# Designing a minibinder against FlgN

The target was the flagellar export chaperone FlgN from Eubacteriales.

Target sequence: MNNPENKTFINILNDTLKKKEEVLHSLAEATDKQSVLLDAAELDIDEFNKLVDEKEQLLTRLESLDDGFMSLYEKVRGELAENAGAYEEQVKETQRLIRAQTELSAALQAAEERNKAKMAIHLARGHQKMREFRVGSQTAAAYYRNMSGKHQDGESYFFNRKK

Starting binder: RTLSELLEEARESGGDGDADDSDDAAYAFLEDVKERMERFRFRTSTRRQLEAFTEILRSFGFDDEEIAEIIAEALKELQ

In silico complex, binder last:
Amino acid sequence: MNNPENKTFINILNDTLKKKEEVLHSLAEATDKQSVLLDAAELDIDEFNKLVDEKEQLLTRLESLDDGFMSLYEKVRGELAENAGAYEEQVKETQRLIRAQTELSAALQAAEERNKAKMAIHLARGHQKMREFRVGSQTAAAYYRNMSGKHQDGESYFFNRKK
Amino acid sequence: RTLSELLEEARESGGDGDADDSDDAAYAFLEDVKERMERFRFRTSTRRQLEAFTEILRSFGFDDEEIAEIIAEALKELQ
């Protein structure tokens, strides 16, 4: 039986999985950088958003690699079903790569859940600051109106604001 | 620039001197930040790939116990 073409396809599948692993490591690095930014008392949103954009590009590449993997798998699925033993070395490498990706994906999911919880704290602080801005602005406006005296009859706004 | 600084800038740039318009701009900014975080939630597998994964893993010689473990981990990403 002539196997050289099928060995080539399976080697290309494994190369695709190696490229996917590289993308997953880049995602892990970006996610760790986001975790550091989120640990700060003041979130640097410009740097955080640069990492979001980087991760979006990495996810687009991951989807392209997955599409390529599926296309190549369809070419060899029948031969693997009938004669996997002929490709023992390549199949063992495939298994190793899939196991590594499963572990890395699980770790990335856990890291993103932790980052989501940290971001929720920063967003809650942002909403509180909006409330403080509104109260402070209305108090300052009432103060300036009272100091001027002759510029307005705006006391009714201040009283109505409390409702 | 920090989140606090960008929030204040969004509030100031969105108003025509009306506090409600300034607050609307600041809320829009915070919702955009939240949407980017939630939209970005990482997915290593698509639903289409998960539906095919059992057969693929079997083709590469994984046993049923390990297939179940791998699929269970992948399903957590789709929660």
């Amino acid at each position: 039986m002539n196997n050289p073409e099928n060995k080539t396809f399976i080697n290309i599948l494994n190369d695709t999985l190696k490229k996917k692993e590289e993308v997953l490591h880049s995602l892990a690095e970006a996610t760790d950088k986001q975790s550091v930014l989120l640990d700060a008392a003041e979130l640097d949103i410009d740097e955080f958003n640069k990492l979001v954009d980087e991760k979006e590009q990495l996810l687009t590449r991951l989807e392209s690699l997955d599409d390529g993997f599926m296309s190549l798998y369809e070419k060899v699925r029948g031969e693997l079903a009938e004669n996997a033993g002929a490709y023992e070395e390549q199949v063992k490498e495939t298994q190793r790569l899939i196991r590594a990706q499963t572990e890395l994906s699980a770790a990335l999911q856990a890291a993103e859940e932790r980052n989501k919880a940290k971001m929720a704290i920063h967003l809650a602080r942002g909403h509180q600051k909006m409330r403080e801005f509104r109260v402070g602005s209305q108090t300052a406006a009432a103060y300036y109106r009272n100091m001027s005296g002759k510029h307005q009859d705006g006391e009714s706004y201040f009283f109505n604001r409390k409702k | 620039r920090t989140l606090s600084e960008l929030l204040e800038e969004a509030r100031e740039s969105g108003g025509d001197g009306d506090a409600d318009d300034s607050d609307d701009a600041a809320y829009a900014f915070l919702e955009d930040v939240k949407e980017r975080m939630e939209r970005f939630r990482f997915r290593t597998s698509t639903r289409r790939q998960l539906e095919a994964f059992t057969e693929i893993l079997r083709s590469f010689g994984f046993d049923d116990e390990e297939i179940a473990e791998i699929i269970a981990e992948a399903l957590k990403e789709l929660q």

All structures and outcomes here were computed, and no affinity was measured.

## The binder's first and third helices

The first mutant had glycine in place of Ser4, arginine in place of Leu57 and tryptophan in place of Phe60. Ser4 had hydrogen-bonded to target Glu42 and Lys129, Leu57 had met target Ile98, and Phe60 had sat among target Tyr73, Leu80, Val91 and Thr94. Predicted association was strongly disfavored relative to the starting design, which remained the reference. No reliable pose emerged, though added charge and bulk may have disrupted the hydrophobic patch.

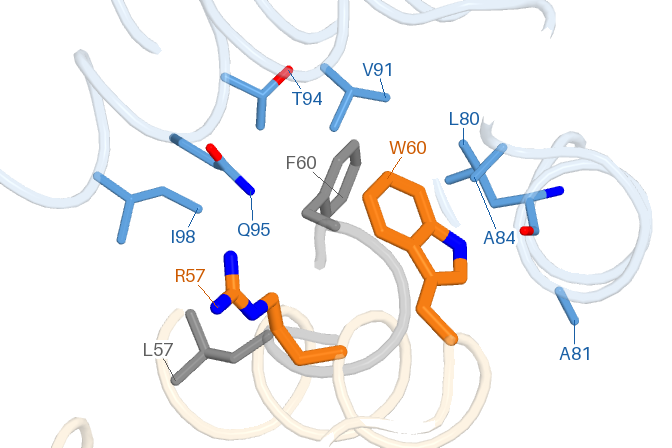
Tryptophan in place of Phe60 and arginine in place of Leu57 near target Leu80, Val91 and Ile98, with old side chains gray, new ones orange and target residues blue. Dashes in these pictures mark polar contacts in a single prediction; the discussion ignores those that don't recur across predictions.

Next came phenylalanine in place of Leu6, which lay against target Ile45, and serine in place of Glu77, which grazed target Ser105 and Gln109. This mutant was predicted to bind about as tightly as the reference. The ring still met Ile45 and the serine brushed Gln109, so little had changed.

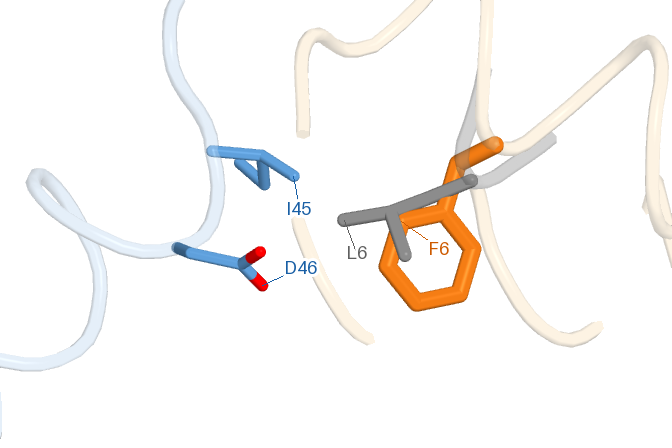
Phenylalanine in place of Leu6, beside target Ile45 and Asp46.

Lysine in place of Ser4 was paired with aspartate in place of Glu73, which had rested on target Thr102 and Ala106. The predicted effect on binding was a reduction. The lysine lost the serine's hydrogen bonds and the shorter aspartate made no lasting contact; either could have mattered.

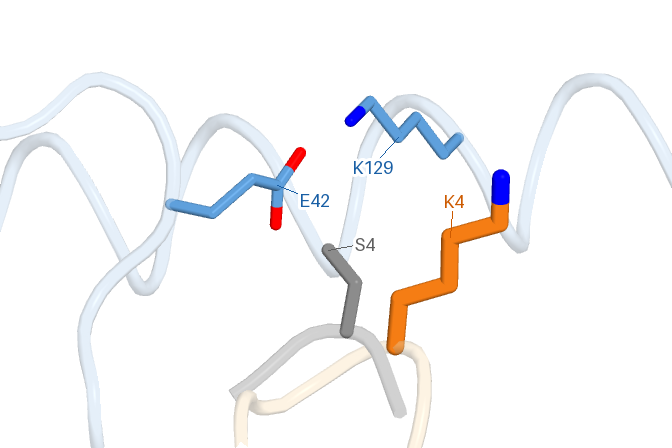
Lysine in place of Ser4, with target Glu42 and Lys129.

Tyrosine in place of the loosely engaged Glu77 left predicted association on par with the reference. The ring reached target Gln109, Ala110 and Glu113, but the loss of binder Glu55's salt bridge to target Arg77 may have offset that.

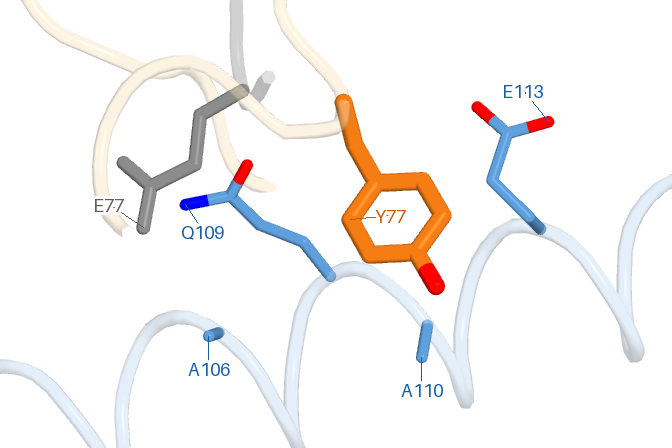
Tyrosine in place of Glu77, near target Gln109, Ala110 and Glu113.

Another mutant carried glutamate in place of Leu3, which had packed against target Leu43 and His122, and serine in place of Asp23, a salt-bridge partner of target Arg134. It was predicted to bind less tightly than the reference. The pose moved and both side-chain interactions disappeared, with glutamate probably a poor substitute for leucine's nonpolar surface.

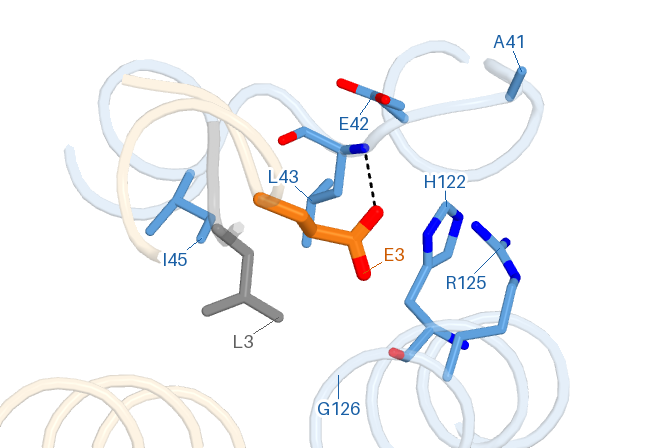
Glutamate in place of Leu3, among target Leu43, His122 and Gly126.

## The binder's second helix and the central patch

Aspartate in place of Glu9 and tyrosine in place of Phe29 altered two residues with no persistent target contact. The predicted effect was an improvement, and this mutant became the reference. Asp9 stayed out of contact, while Tyr29 lay against target Ile45 and hydrogen-bonded to the backbone of target Leu43. The added hydroxyl was a plausible cause, although the replacements were not separated.

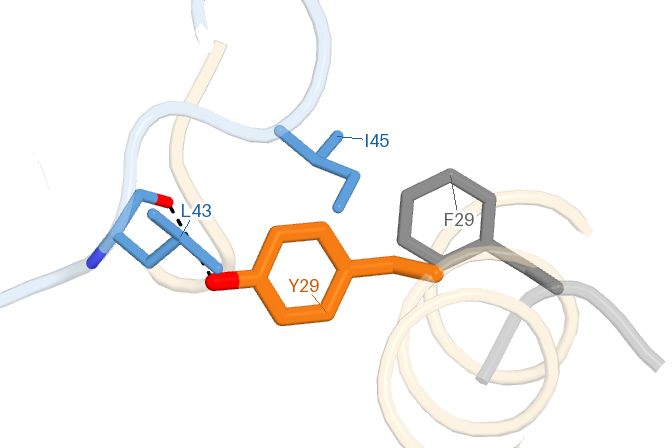
Tyrosine in place of Phe29, beside target Leu43 and Ile45.

Leucine in place of Arg41, tryptophan in place of Phe42 and arginine in place of Phe60 came together. Arg41 had only skimmed target Glu112, Phe42 had nestled against target Leu27, Leu59, Leu108 and Glu112, and Phe60 had occupied its hydrophobic patch. Predicted association was disfavored relative to the reference. In a shifted pose, Leu41 met target Gln109 and Glu112, Trp42 lost contact and Arg60 moved to target Asn83 and Tyr87. Giving up both phenylalanine sites probably outweighed the gains.

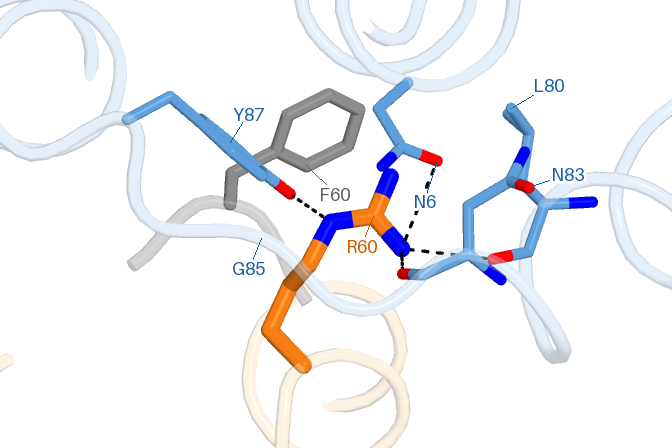
Arginine in place of Phe60, with target Leu80, Asn83 and Tyr87.

The next mutant had arginine in place of Leu3, phenylalanine in place of Glu55 and arginine in place of Lys76. The old residues had respectively packed against target Gly126 and Lys129, paired with target Arg77 and made a backbone hydrogen bond to target Gln109. It was predicted to bind far less tightly than the reference. The pose was too uncertain to show why, though phenylalanine could not have kept the salt bridge.

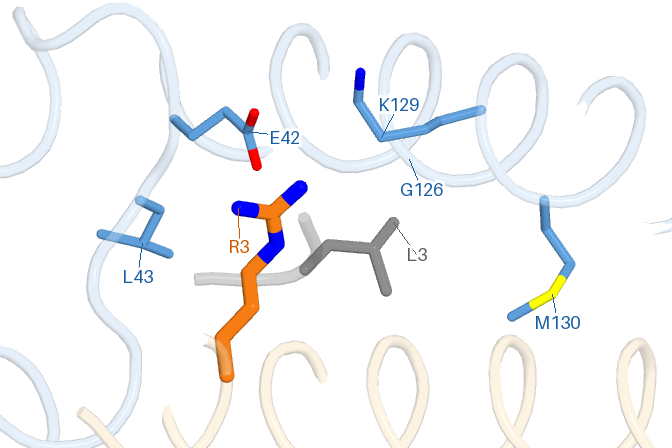
Arginine in place of Leu3, near target Gly126 and Lys129.

Serine in place of Ile56 changed a residue lodged against target Phe69, Met70 and Tyr73. The predicted effect was a large reduction in binding. The serine held no contact, the pose shifted, and binder Ser59 lost its hydrogen bond to Tyr73. Serine was probably too small to supply useful packing.

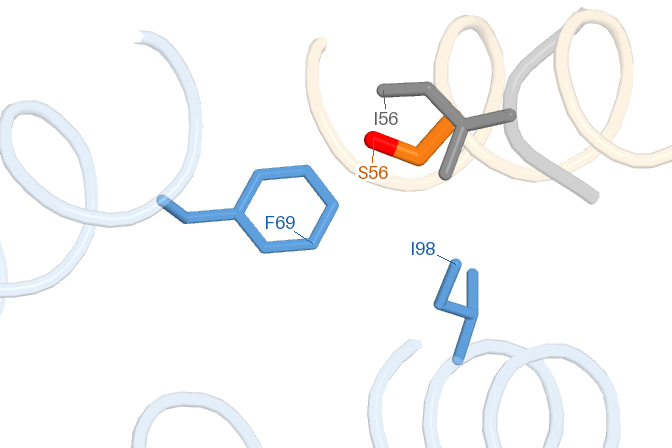
Serine in place of Ile56, with target Phe69 and Ile98.

With asparagine in place of Tyr29, the partner of target Leu43 and Ile45, predicted association was disfavored relative to the reference. Asparagine reached neither residue, suggesting that a polar group needed the ring's length and surface to be useful here.

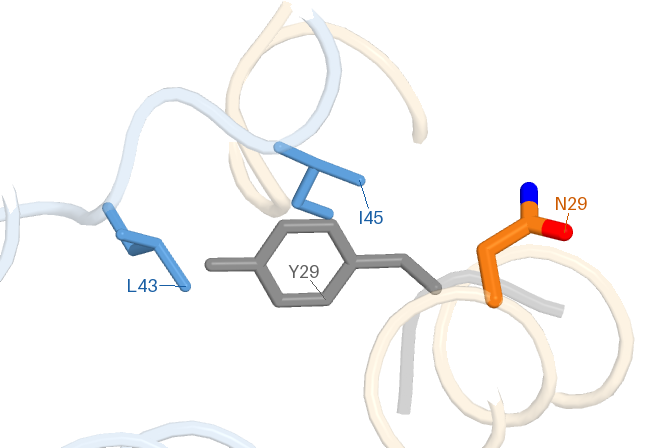
Asparagine in place of Tyr29, near target Leu43 and Ile45.

Alanine in place of Asp23 changed a residue that by then only grazed target Met130 and Phe133. This mutant was predicted to bind more tightly and became the reference. The pose adjusted and the alanine settled against Phe133. A methyl group likely suited that ring better than a carboxylate that no longer had its salt bridge.

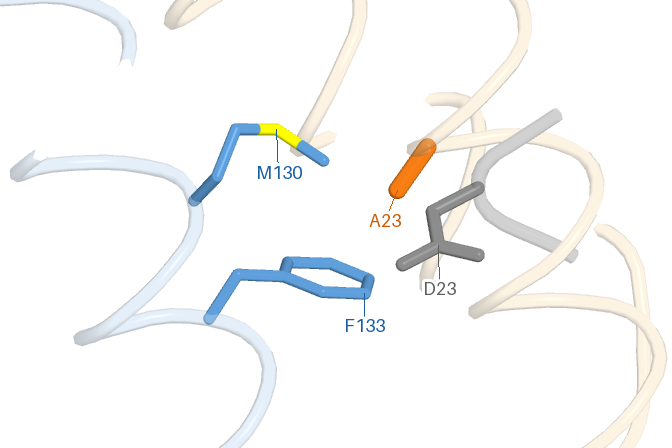
Alanine in place of Asp23, beside target Met130 and Phe133.

## Along the binder's helical faces

Isoleucine in place of Glu38, which touched target Lys116, accompanied lysine in place of Ile56, which met target Phe69, Met70 and Tyr73. The predicted effect was neutral. Ile38 only brushed Lys116, and Lys56 lay against target Phe9 instead. Lysine's long carbon chain may have offered packing that serine could not, but the contacts did not fully explain this tolerance.

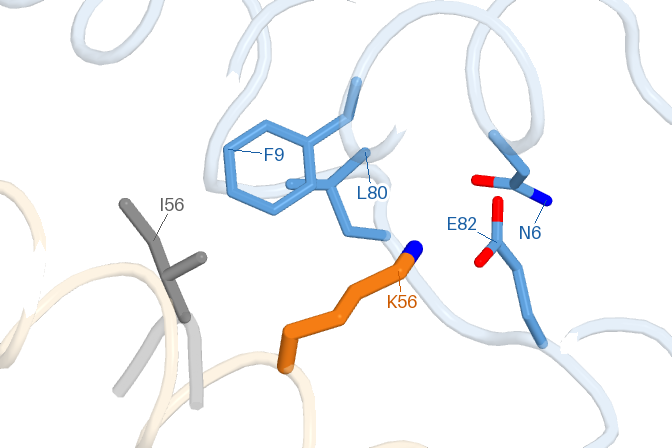
Lysine in place of Ile56, near target Phe9 and Leu80.

Phenylalanine in place of Tyr27 was combined with lysine in place of Glu73. Tyr27 had covered target Leu123, Gly126, His127 and Met130 and hydrogen-bonded to Leu123's backbone, while Glu73 had touched target Ala106. Predicted association was on par with the reference. Phe27 kept the packing without the hydrogen bond, suggesting that the ring mattered most, and Lys73 formed a salt bridge with target Glu103.

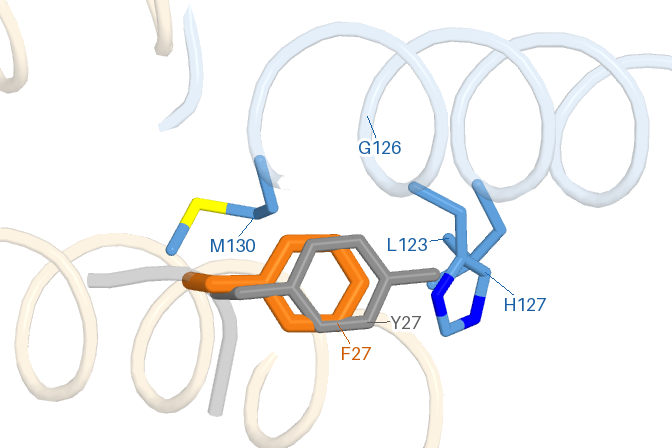
Phenylalanine in place of Tyr27, against target Leu123, Gly126, His127 and Met130.

Then came glycine in place of Ser4, tyrosine in place of Arg11 and methionine in place of Gln49. Ser4 had bonded to target Glu42 and Lys129, Arg11 had leaned on target Phe133, and Gln49 had lacked a stable partner. The mutant was predicted to bind far less tightly than the reference. Tyr11 met target Met130 and Phe133 and Met49 met target Phe69 and Met70, but the pose moved and Gly4 made no hydrogen bonds. Glycine may also have loosened the first helix, though its part was not isolated.

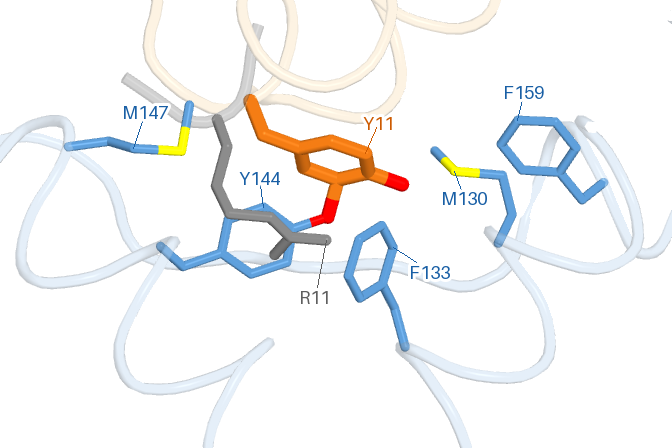
Tyrosine in place of Arg11, with target Met130 and Phe133.

Lysine in place of Glu73, the neighbor of target Ala106, was also tried alone. Its predicted effect was neutral. It touched target Thr102 without the salt bridge seen earlier, so charge seemed unimportant here.

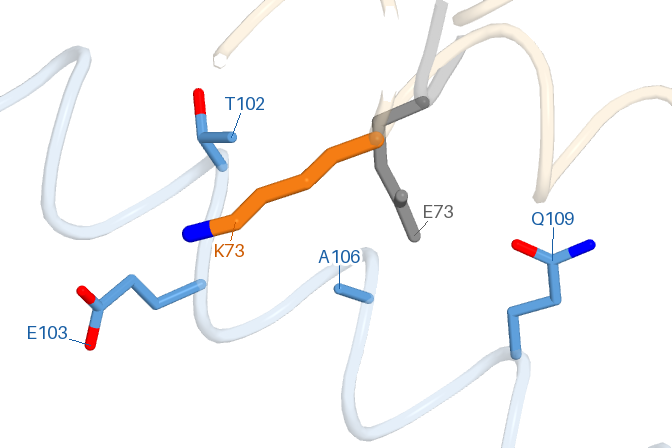
Lysine in place of Glu73, near target Thr102, Glu103 and Ala106.

Threonine in place of Ser59, which packed against and hydrogen-bonded to target Tyr73, left predicted association on par with the reference. It kept both interactions and also reached target Leu80, so the extra methyl apparently fitted but added little.

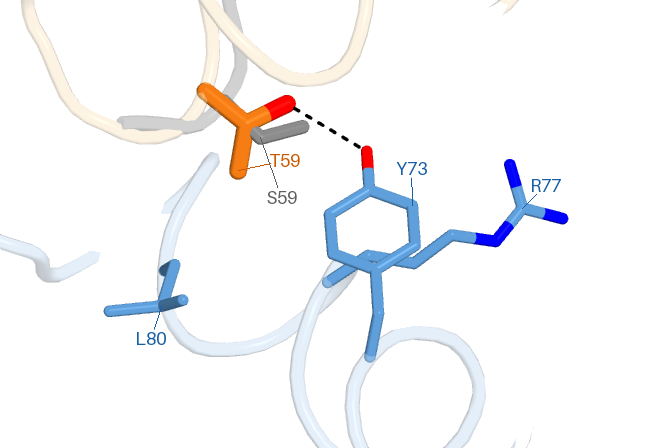
Threonine in place of Ser59, beside target Tyr73 and Leu80.

## The binder's amino terminus and connecting loop

One mutant combined methionine in place of Arg1, proline in place of Gly15 and leucine in place of Ser45. Arg1 had made backbone hydrogen bonds with target Asp44, Ile45 and Asp46; the others had no lasting contact. It was predicted to bind more tightly and became the reference. Met1 kept those bonds, Pro15 stayed clear of the target and Leu45 grazed target Asp66. Binder Phe42 gained target Leu24 and Leu62, which may have helped, but no single replacement could be credited.

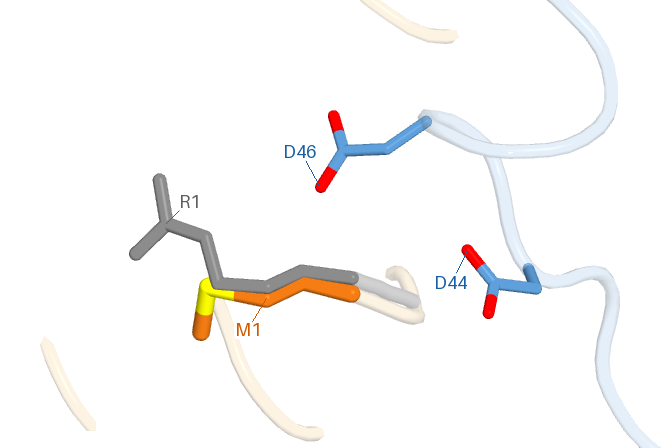
Methionine in place of Arg1, with target Asp44 and Asp46.

Tyrosine in place of Leu3 enlarged the residue against target Gly126 and Lys129. The predicted effect was a large reduction in binding. The tyrosine kept that packing and hydrogen-bonded to Gly126's backbone, yet binder Leu7, Asp20 and Tyr27 lost interactions with target Met130, Ser137 and Leu123 respectively. The ring may have disturbed how the neighboring helices sat.

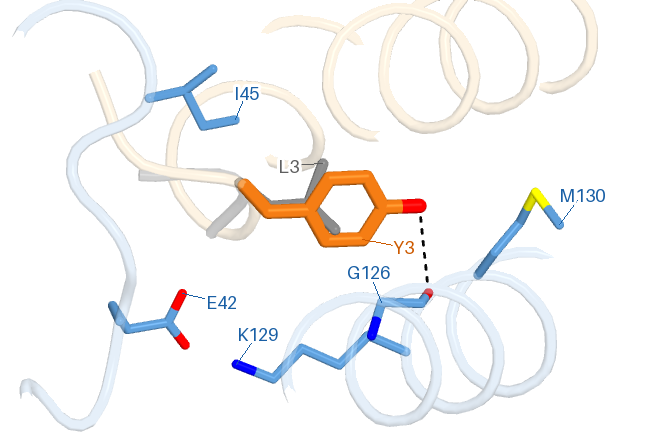
Tyrosine in place of Leu3, near target Gly126, Lys129 and Met130.

## What FlgN wants from a binder

The best design carried Met1, Asp9, Pro15, Ala23, Tyr29 and Leu45. It was predicted to bind far better than the start, with a confidently modelled interface.

Final binder: MTLSELLEDARESGPDGDADDSADAAYAYLEDVKERMERFRFRTLTRRQLEAFTEILRSFGFDDEEIAEIIAEALKELQ

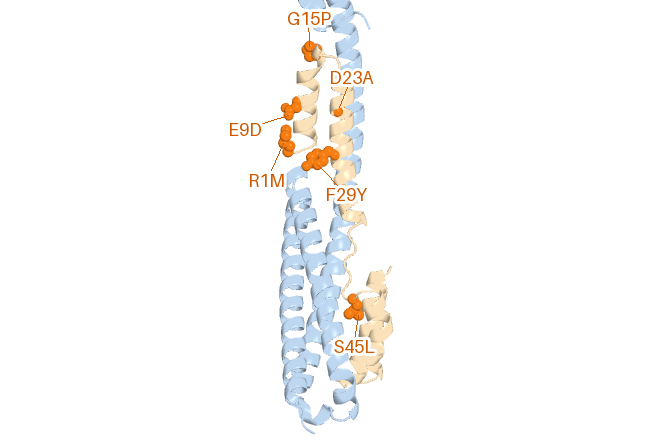
The final complex, with the target pale blue, the binder pale orange and side chains that differ from the start as orange spheres.

The predictions favored fitted hydrophobic side chains along the interface: binder Phe42 among target Leu24, Leu27, Leu62 and Leu108, Ile56 against target Phe69, Met70 and Tyr73, and Phe60 beside target Leu80 and Val91. The phenylalanines were only replaced in combination, so their individual importance was inferred. Elsewhere on the binder, the predictions favored leucine at 3, alanine at 23 against target Phe133, tyrosine at 29 against target Ile45, and probably serine at 4. Either tested ring served at 27, and binder positions 59 and 77 tolerated the changes tried.

The predictions argued against serine at binder position 56, asparagine at 29 and tyrosine at 3. Charged residues at 3 and replacements of Ser4, Phe42 or Phe60 also appeared only in mutants predicted to bind worse. New contacts brought no predicted benefit when they cost established packing nearby.